# Editing a minibinder against an archaeal nucleotidyl transferase domain protein

The starting design was a helical minibinder of 94 residues, which lay with its fourth helix along the target and its first and third helices on either side. The target was an archaeal polymerase nucleotidyl transferase domain-containing protein. All structures and outcomes here reflect how a structure prediction model saw the interface, and none came from the lab.

Target sequence: MSLDYFKEEWERRINMLKNARQYLKVIKRVCVNEISAECKVILFGSVARGNYRLDSDVDVLVIVPNIKDEWDRSKISVKLHKAINAWDPFEIHVITPEEYKNWYSKFIDIWEEIT

Starting binder sequence: DELEKLLKELIKLKKKVKNGEITREEAKKEIKKILKNFNDEDKEEGFKKVEKYNKKVKKQIKKMGKKEDADEEILEILYGIQNILFDIKILLVQ

Predicted starting complex, target first:
């Protein structure tokens, strides 16, 4: 692999990290319009804290009622990644409101809801 | 394939932990056993093994996502594994 390849990958990640909220607004719109009107999108982790590094992820919760099974979660995740035409560095966790209340909200320190 | 088998095993473990059918210590042992079958590094604690395997999954997603004809079924499996590993980590910490 050449140095130019690593530079391009580096620049791509930095751009997505800097503009994460714009990507998440697209995710919110697609989720509300195509998955559930009650969809909520929450940014958390180092991007929400403002201390991300080049190797950080954009950590996202997508809260959707009525998830049928783990395959349904995976299909929703892929759909949302396709909507923003990006895989890395986004890490999208599709969860239910109950899972957010009972598990995730206790784990997350700093977060921002995307509207 | 081998990734789909791993995903099915992790789904079963998540259900057991969520339903209270096993203790946290039992879950740590079981996740170590499951990941050992799909990773030859056998000395790490279950929590560290989960984190290490999650890095491998992220690398595979990144590699697959660079392809113009990315296989959506494989990506669904990889994201499924990633999500369940994160859920298990949260459950084990509580």
């Amino acid at each position: 692999m050449s140095l130019d390849y690593f530079k391009e990958e580096w620049e791509r990640r930095i751009n997505m990290l800097k503009n994460a909220r714009q990507y998440l607004k697209v995710i919110k719109r697609v989720c509300v319009n195509e998955i559930s009107a009650e969809c909520k999108v929450i940014l958390f982790g180092s991007v929400a804290r403002g201390n991300y590094r080049l190797d950080s992820d954009v950590d996202v919760l997508v809260i959707v009622p009525n998830i049928k099974d783990e395959w349904d979660r995976s299909k929703i995740s892929v759909k949302l990644h396709k909507a923003i035409n990006a895989w890395d560095p986004f890490e999208i966790h599709v969860i239910t409101p109950e899972e957010y209340k009972n598990w995730y909200s206790k784990f997350i320190d700093i977060w921002e809801e995307i509207t | 394939d081998e990734l789909e088998k791993l995903l099915k095993e992790l789904i079963k473990l998540k259900k057991k932990v969520k339903n209270g059918e096993i203790t946290r210590e039992e879950a740590k042992k079981e996740i170590k056993k499951i990941l050992k079958n799909f990773n030859d590094e056998d000395k790490e604690e279950g929590f560290k093994k989960v984190e290490k395997y999650n890095k491998k999954v992220k690398k595979q997603i990144k590699k697959m996502g660079k392809k113009e004809d990315a296989d959506e079924e494989i990506l669904e499996i990889l994201y499924g594994i990633q999500n369940i590993l994160f859920d298990i980590k949260i459950l084990l910490v509580q």

The binder's helix 4 ran from the target's Lys82 and Trp87, past Ser74 and His93, to an aromatic cluster of Trp103, Tyr104 and Phe107. Helix 1 faced the target's Glu70, Trp71 and Glu99, while helix 3 offered lysines to the target's Glu9, Asp57 and Glu91. Edits are named by binder position, and each trial was built on and compared with the best design so far.

## Trial 1: E4D and K58N

With E4D in helix 1 and K58N in helix 3, predicted affinity fell. The binder's Glu4 had rested against the target's Trp71, whereas the shorter aspartate found no lasting partner. Lys58 had formed salt bridges with the target's Asp57 and Glu91, and neutral asparagine kept only a hydrogen bond to Asp57. Either loss could have mattered.

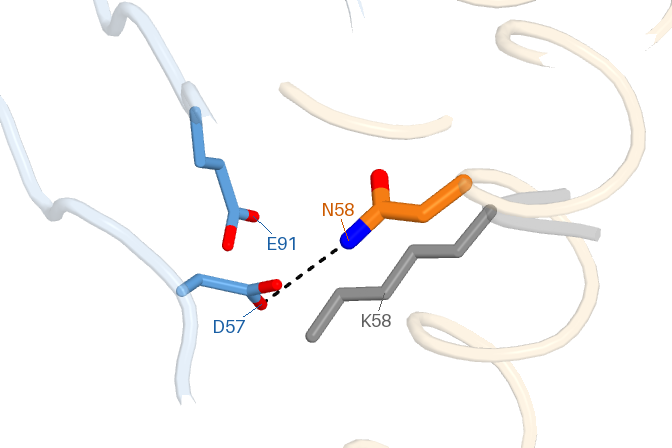
K58N is shown near the target's Asp57 and Glu91, with the old side chain gray, the new one orange and target residues blue. Throughout, dashed lines are the polar contacts of just the one model drawn; the discussion ignores those that don't recur across predictions.

## Trial 2: L75E and Y79W

Predicted affinity fell sharply when L75E and Y79W were made together in helix 4. The binder's Leu75 had leaned on the target's Trp87, and Tyr79 had nestled among the target's Ser77, Val78, His81 and Trp87, hydrogen bonding to His81. The edited binder could not be placed reliably, so its contacts are unknown. A charge beside a nonpolar ring, or a larger ring in a snug site, may have been poorly tolerated.

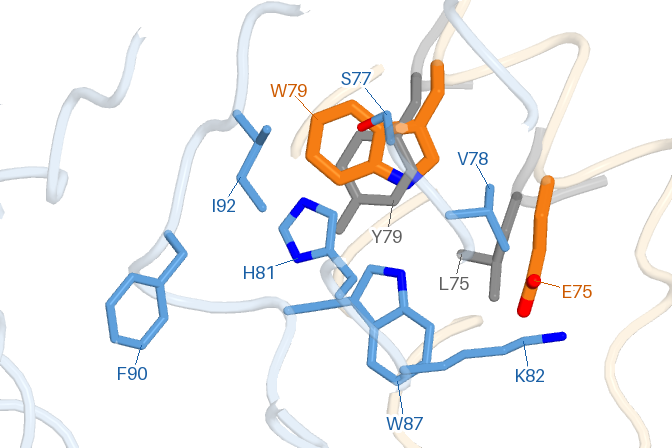
Y79W and L75E are shown with target residues including Val78, His81, Lys82 and Trp87.

## Trial 3: D87K

D87K reversed a charge in helix 4, and predicted affinity fell. The binder's Asp87 had hydrogen bonded to the target's Tyr104, despite lying near the negative Glu70. Lysine formed salt bridges with the target's Glu70 and Glu99 and touched Trp103, but approached the positive Arg73 and gave up the Tyr104 bond. The binder's Lys14 also lost its bridge to Glu70, so the new ion pairs may have come at the expense of better ones.

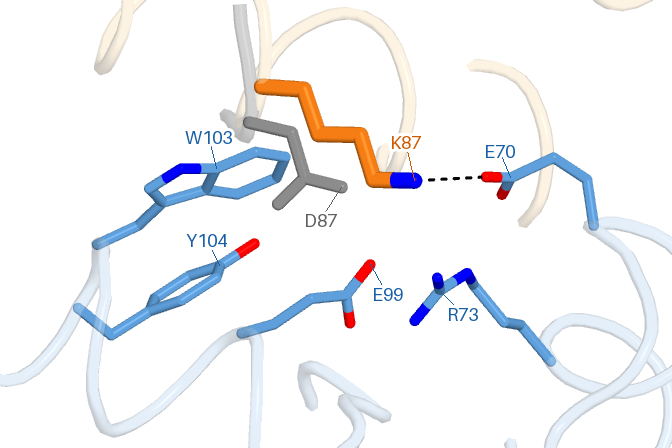
D87K is shown with the target's Glu70, Arg73, Glu99, Trp103 and Tyr104.

## Trial 4: L7Y and F86I

Pairing L7Y in helix 1 with F86I in helix 4 made predicted affinity fall. Tyrosine kept Leu7's contact with the target's Trp71, and also reached Glu70 and hydrogen bonded to its backbone. The binder's Phe86, however, had touched the target's Phe44, His93, Tyr104 and Phe107, and isoleucine retained only His93. Losing the broad ring was the likelier cost, though the edits were not separated.

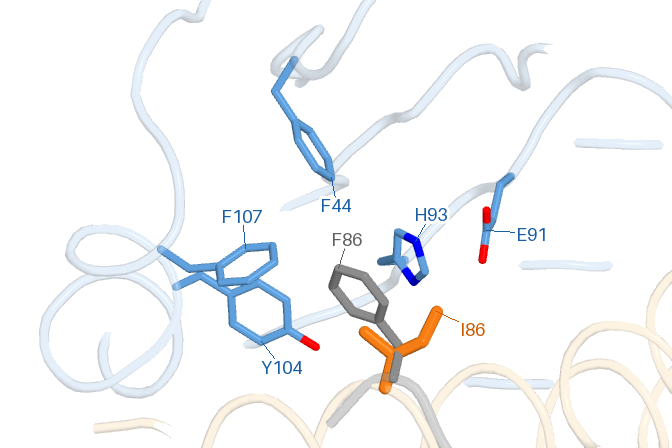
F86I is shown with the target's Phe44, Glu91, His93, Tyr104 and Phe107.

## Trial 5: E4V and I61V

Predicted affinity fell with E4V in helix 1 and I61V in helix 3. Valine at position 4 did not maintain glutamate's contact with the target's Trp71, perhaps because it was too short. At position 61, both side chains merely grazed the target's Trp87. Farther away, the binder's Phe86 parted from the target's Phe107.

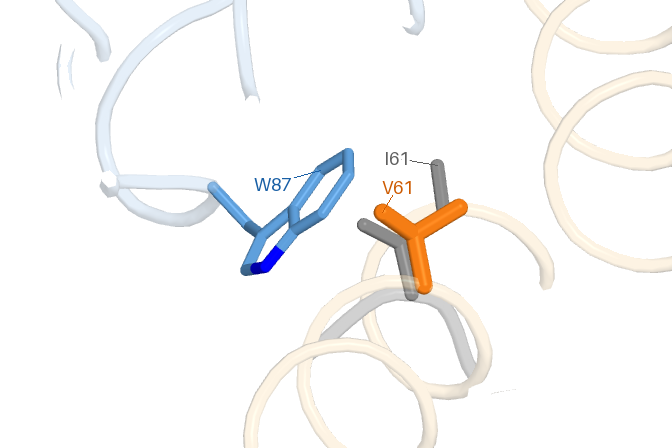
I61V is shown beside the target's Trp87.

## Trial 6: K14R and E76R

Two arginines, K14R in helix 1 and E76R in helix 4, brought a fall in predicted affinity. The binder's Lys14 had paired with the target's Glu70 and Glu99, while Glu76 had lain against the target's Lys75 and Val78. The variant's placement was too uncertain to read new contacts. Arginine at position 76 might have been repelled by Lys75, but that remains a guess.

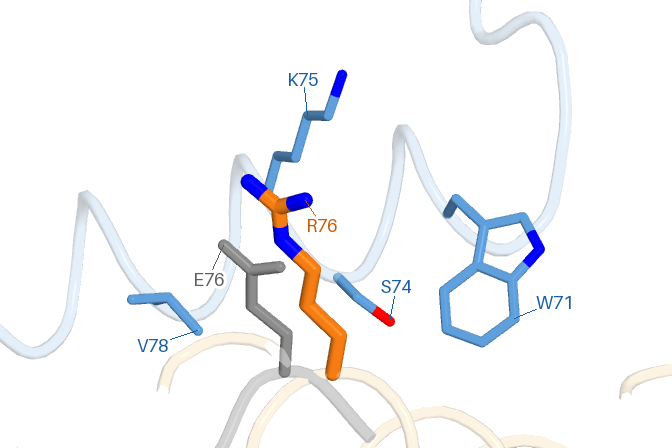
E76R is shown with the target's Trp71, Ser74, Lys75 and Val78.

## Trial 7: I84Q

Predicted affinity rose with I84Q in helix 4. The binder's Ile84 had pressed a nonpolar side chain against the target's Glu70, and glutamine made a hydrogen bond to that residue instead. An amide can donate to a carboxylate, which probably suited this spot better, even though the binder's Lys14 lost its bridge to the target's Glu99. The edit was carried forward into the best design so far.

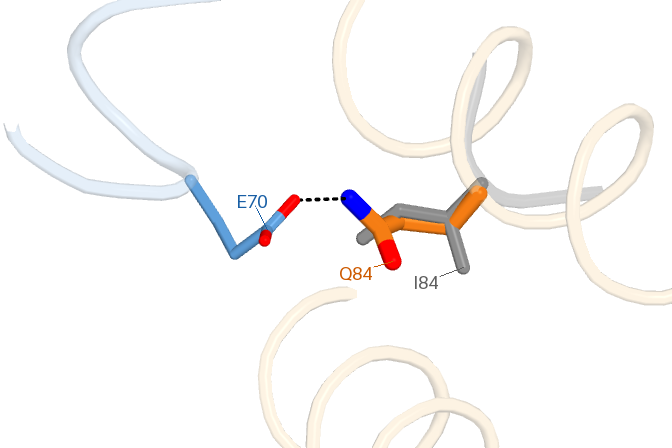
I84Q is shown beside the target's Glu70.

## Trial 8: E76K and D87N

After E76K and D87N, both in helix 4, predicted affinity fell. Lys76 kept glutamate's contacts, including a backbone hydrogen bond with the target's Ser74, and added Trp71, but it put a positive charge beside the target's Lys75. Asn87 only brushed the target's Tyr104, to which aspartate had hydrogen bonded, perhaps because an amide is a weaker acceptor than a carboxylate. The binder's Gln94 also lost a hydrogen bond to the backbone of the target's Trp103.

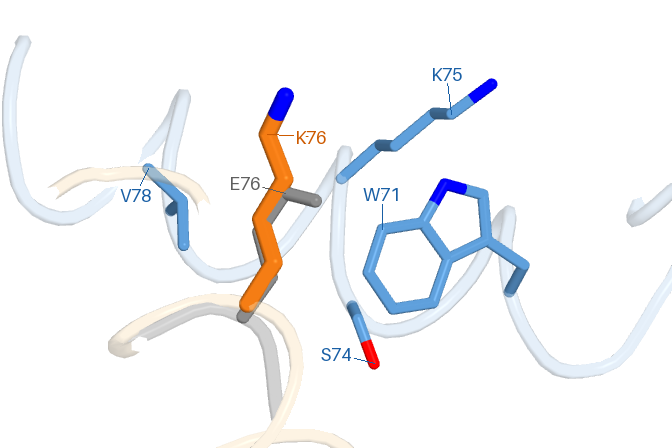
E76K is shown with the target's Trp71, Ser74, Lys75 and Val78.

## Trial 9: L7Q

L7Q alone, in helix 1, caused predicted affinity to fall. The binder's Leu7 had covered part of the target's Trp71, while glutamine made no consistent contact, and Gln94 again lost its bond to the target's Trp103. The exposed indole ring of Trp71 seemed to prefer a hydrophobic neighbor at this position.

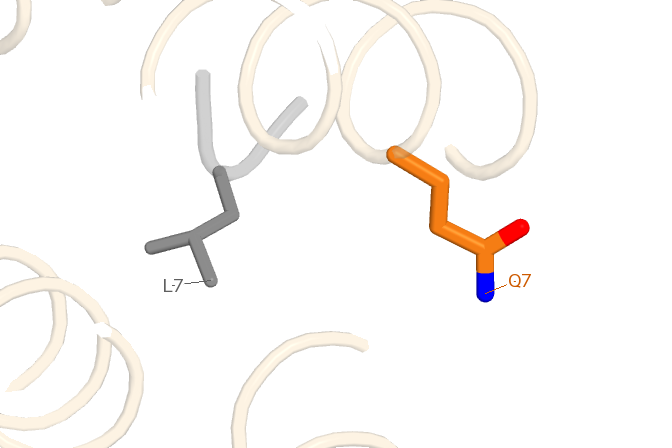
L7Q is shown with the old binder laid onto the new pose, and no target residue is near enough to be drawn.

## Trial 10: E4K

Predicted affinity held about steady with E4K in helix 1. Lysine lay against the target's Trp71 as glutamate had. Both have flexible carbon stems that can rest on a ring, so the sign of the charge apparently mattered little here. Glu4 stayed in the best design so far.

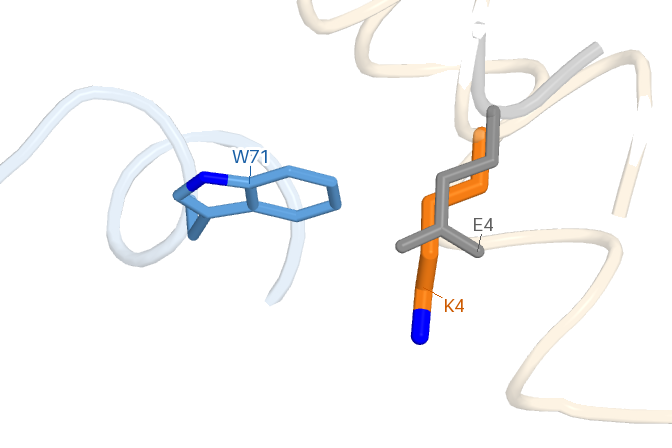
E4K is shown beside the target's Trp71.

## Trial 11: E4L and K62E

The combination of E4L in helix 1 and K62E in helix 3 saw predicted affinity fall. Leucine preserved the contact with the target's Trp71. The binder's Lys62 had touched the target's Asp88 while sitting near Arg13; glutamate still touched Asp88, but now shared a negative charge with both it and the target's Glu9. That repulsion was the more plausible cause, despite a new bridge from the binder's Lys66 to Glu9.

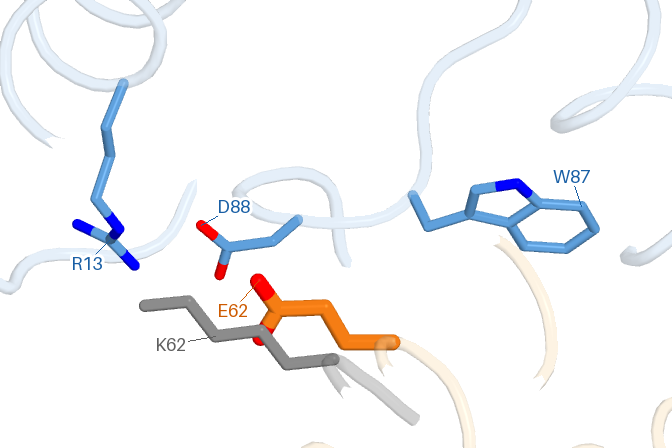
K62E is shown with the target's Arg13, Trp87 and Asp88.

## Trial 12: K58Y

With K58Y in helix 3, predicted affinity fell steeply. The binder's Lys58 had bridged the target's Asp57 and Glu91, whereas tyrosine engaged neither and only skimmed the target's Phe90. This single edit suggested that the acidic pair needed a positive partner, consistent with the earlier result involving asparagine.

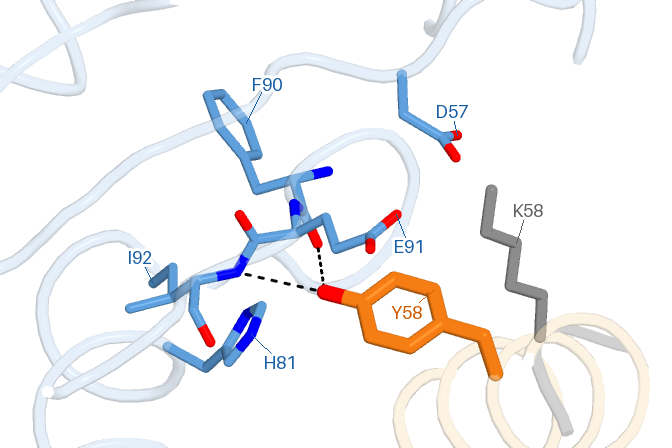
K58Y is shown with target residues including Asp57, Phe90 and Glu91.

## Trial 13: E4Q and F86I

A large fall in predicted affinity followed E4Q in helix 1 and F86I in helix 4. Gln4 made only glancing contact with the target's Trp71. Ile86 scarcely reached the target's His93 and Tyr104, and left Phe44 and Phe107 altogether. The binder's Gly80 also lost its backbone hydrogen bond with the target's Ser74. Both trials containing F86I had now fared worse, pointing toward the phenylalanine without isolating it.

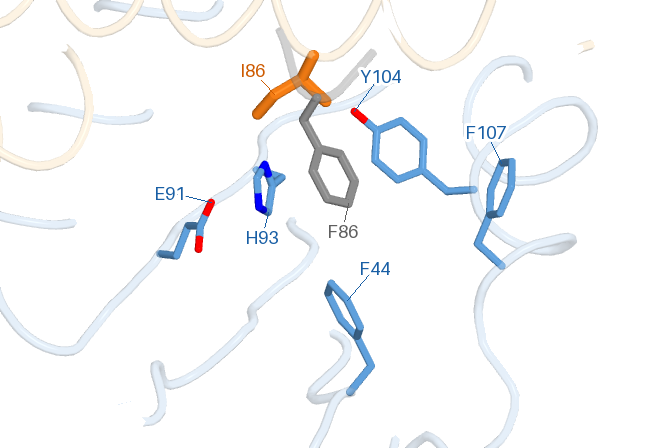
F86I is shown among the target's Phe44, Glu91, His93, Tyr104 and Phe107.

## Trial 14: L7F and N83M

L7F in helix 1 and N83M in helix 4 together made predicted affinity rise. Phenylalanine extended leucine's contact with the target's Trp71 to include Glu70. The binder's Asn83 had by now only lightly touched the target's Arg73, Ile92 and His93, while the longer, flexible methionine settled against Arg73, Ser74 and His93. Fuller packing at either site could explain the gain, and both edits were carried forward.

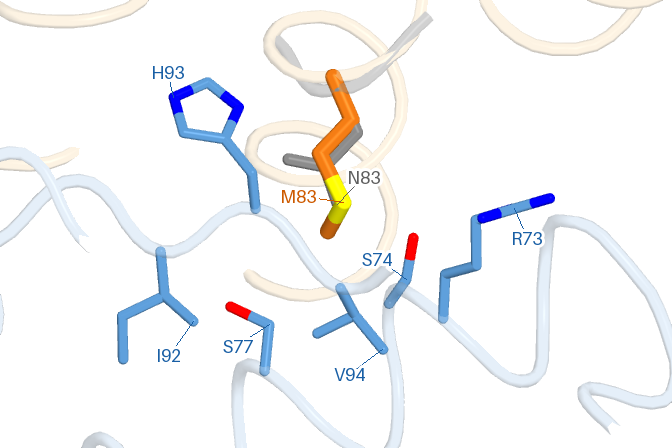
N83M is shown with target residues including Arg73, Ser74, Ile92 and His93.

## Trial 15: K14M

Predicted affinity fell a long way with K14M in helix 1. The binder's Lys14 had formed a salt bridge with the target's Glu70, although it sat near Arg73. Methionine, similar in length but uncharged, held no stable contact. The binder's Phe7 and Ile11 also came away from the target, suggesting that the bridge had helped hold helix 1 in place.

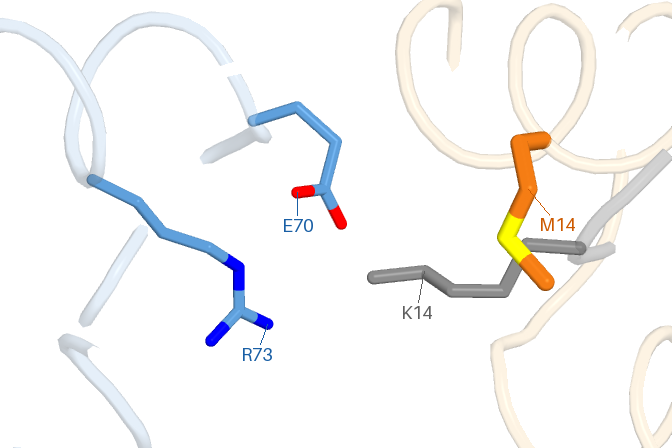
K14M is shown with the target's Glu70 and Arg73.

## Trial 16: E72D and Y79L

When E72D and Y79L shortened side chains in helix 4, predicted affinity rose. Asp72 kept glutamate's salt bridge with the target's Lys82 but not its packing against Val78 and Lys82. Leu79 gave up tyrosine's hydrogen bond to the target's His81, yet stayed against Val78, His81 and Trp87 and added Ser77. The binder's Ile61 also closed onto Trp87. A closer fit may have outweighed the lost bond, though neither edit can be credited alone. Both were kept.

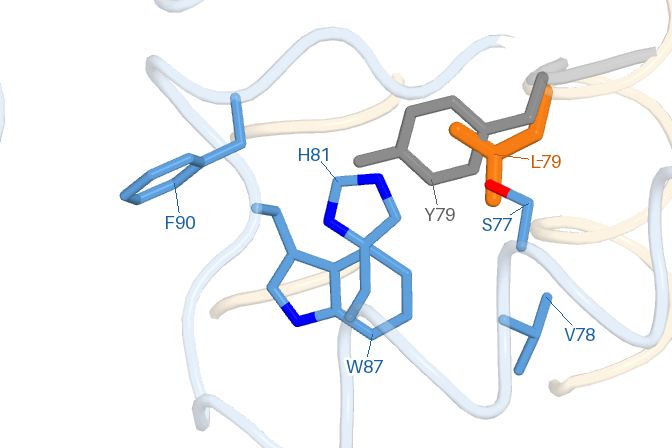
Y79L is shown with the target's Ser77, Val78, His81, Trp87 and Phe90.

## The final design

The best design overall combined L7F, E72D, Y79L, N83M and I84Q. Its predicted affinity was far above that of the start, and its interface was modelled with confidence.

Final binder sequence: DELEKLFKELIKLKKKVKNGEITREEAKKEIKKILKNFNDEDKEEGFKKVEKYNKKVKKQIKKMGKKEDADDEILEILLGIQMQLFDIKILLVQ

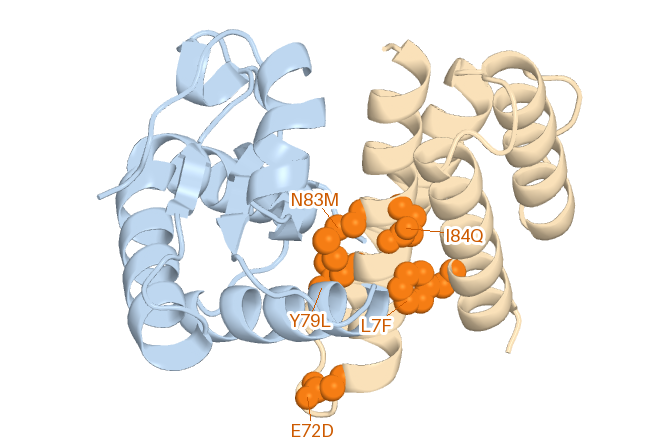
The whole final complex is shown with the target pale blue, the binder pale orange and the side chains that differ from the start as orange spheres.

## What this target wants from a binder

The predictions favored lysine at binder position 58, between the target's Asp57 and Glu91, and at position 14, facing Glu70. Single edits supported both, along with glutamine at 84 to hydrogen bond with Glu70, aspartate over lysine at 87 beside Tyr104, and a hydrophobic residue at 7 against Trp71. Position 4 accepted either charge.

Less directly, through paired edits, the predictions favored phenylalanine at 7 and 86, methionine at 83 against the target's His93, leucines at 75 and 79 beside Trp87, and a short acid at 72 facing Lys82.

The main things to avoid were removing the positive charge at 14 or 58 and putting glutamine at 7. A smaller side chain at 86, an acid at 62, a base at 76, and glutamate at 75 combined with tryptophan at 79 also accompanied lower predicted affinity, though none of those edits was tested alone.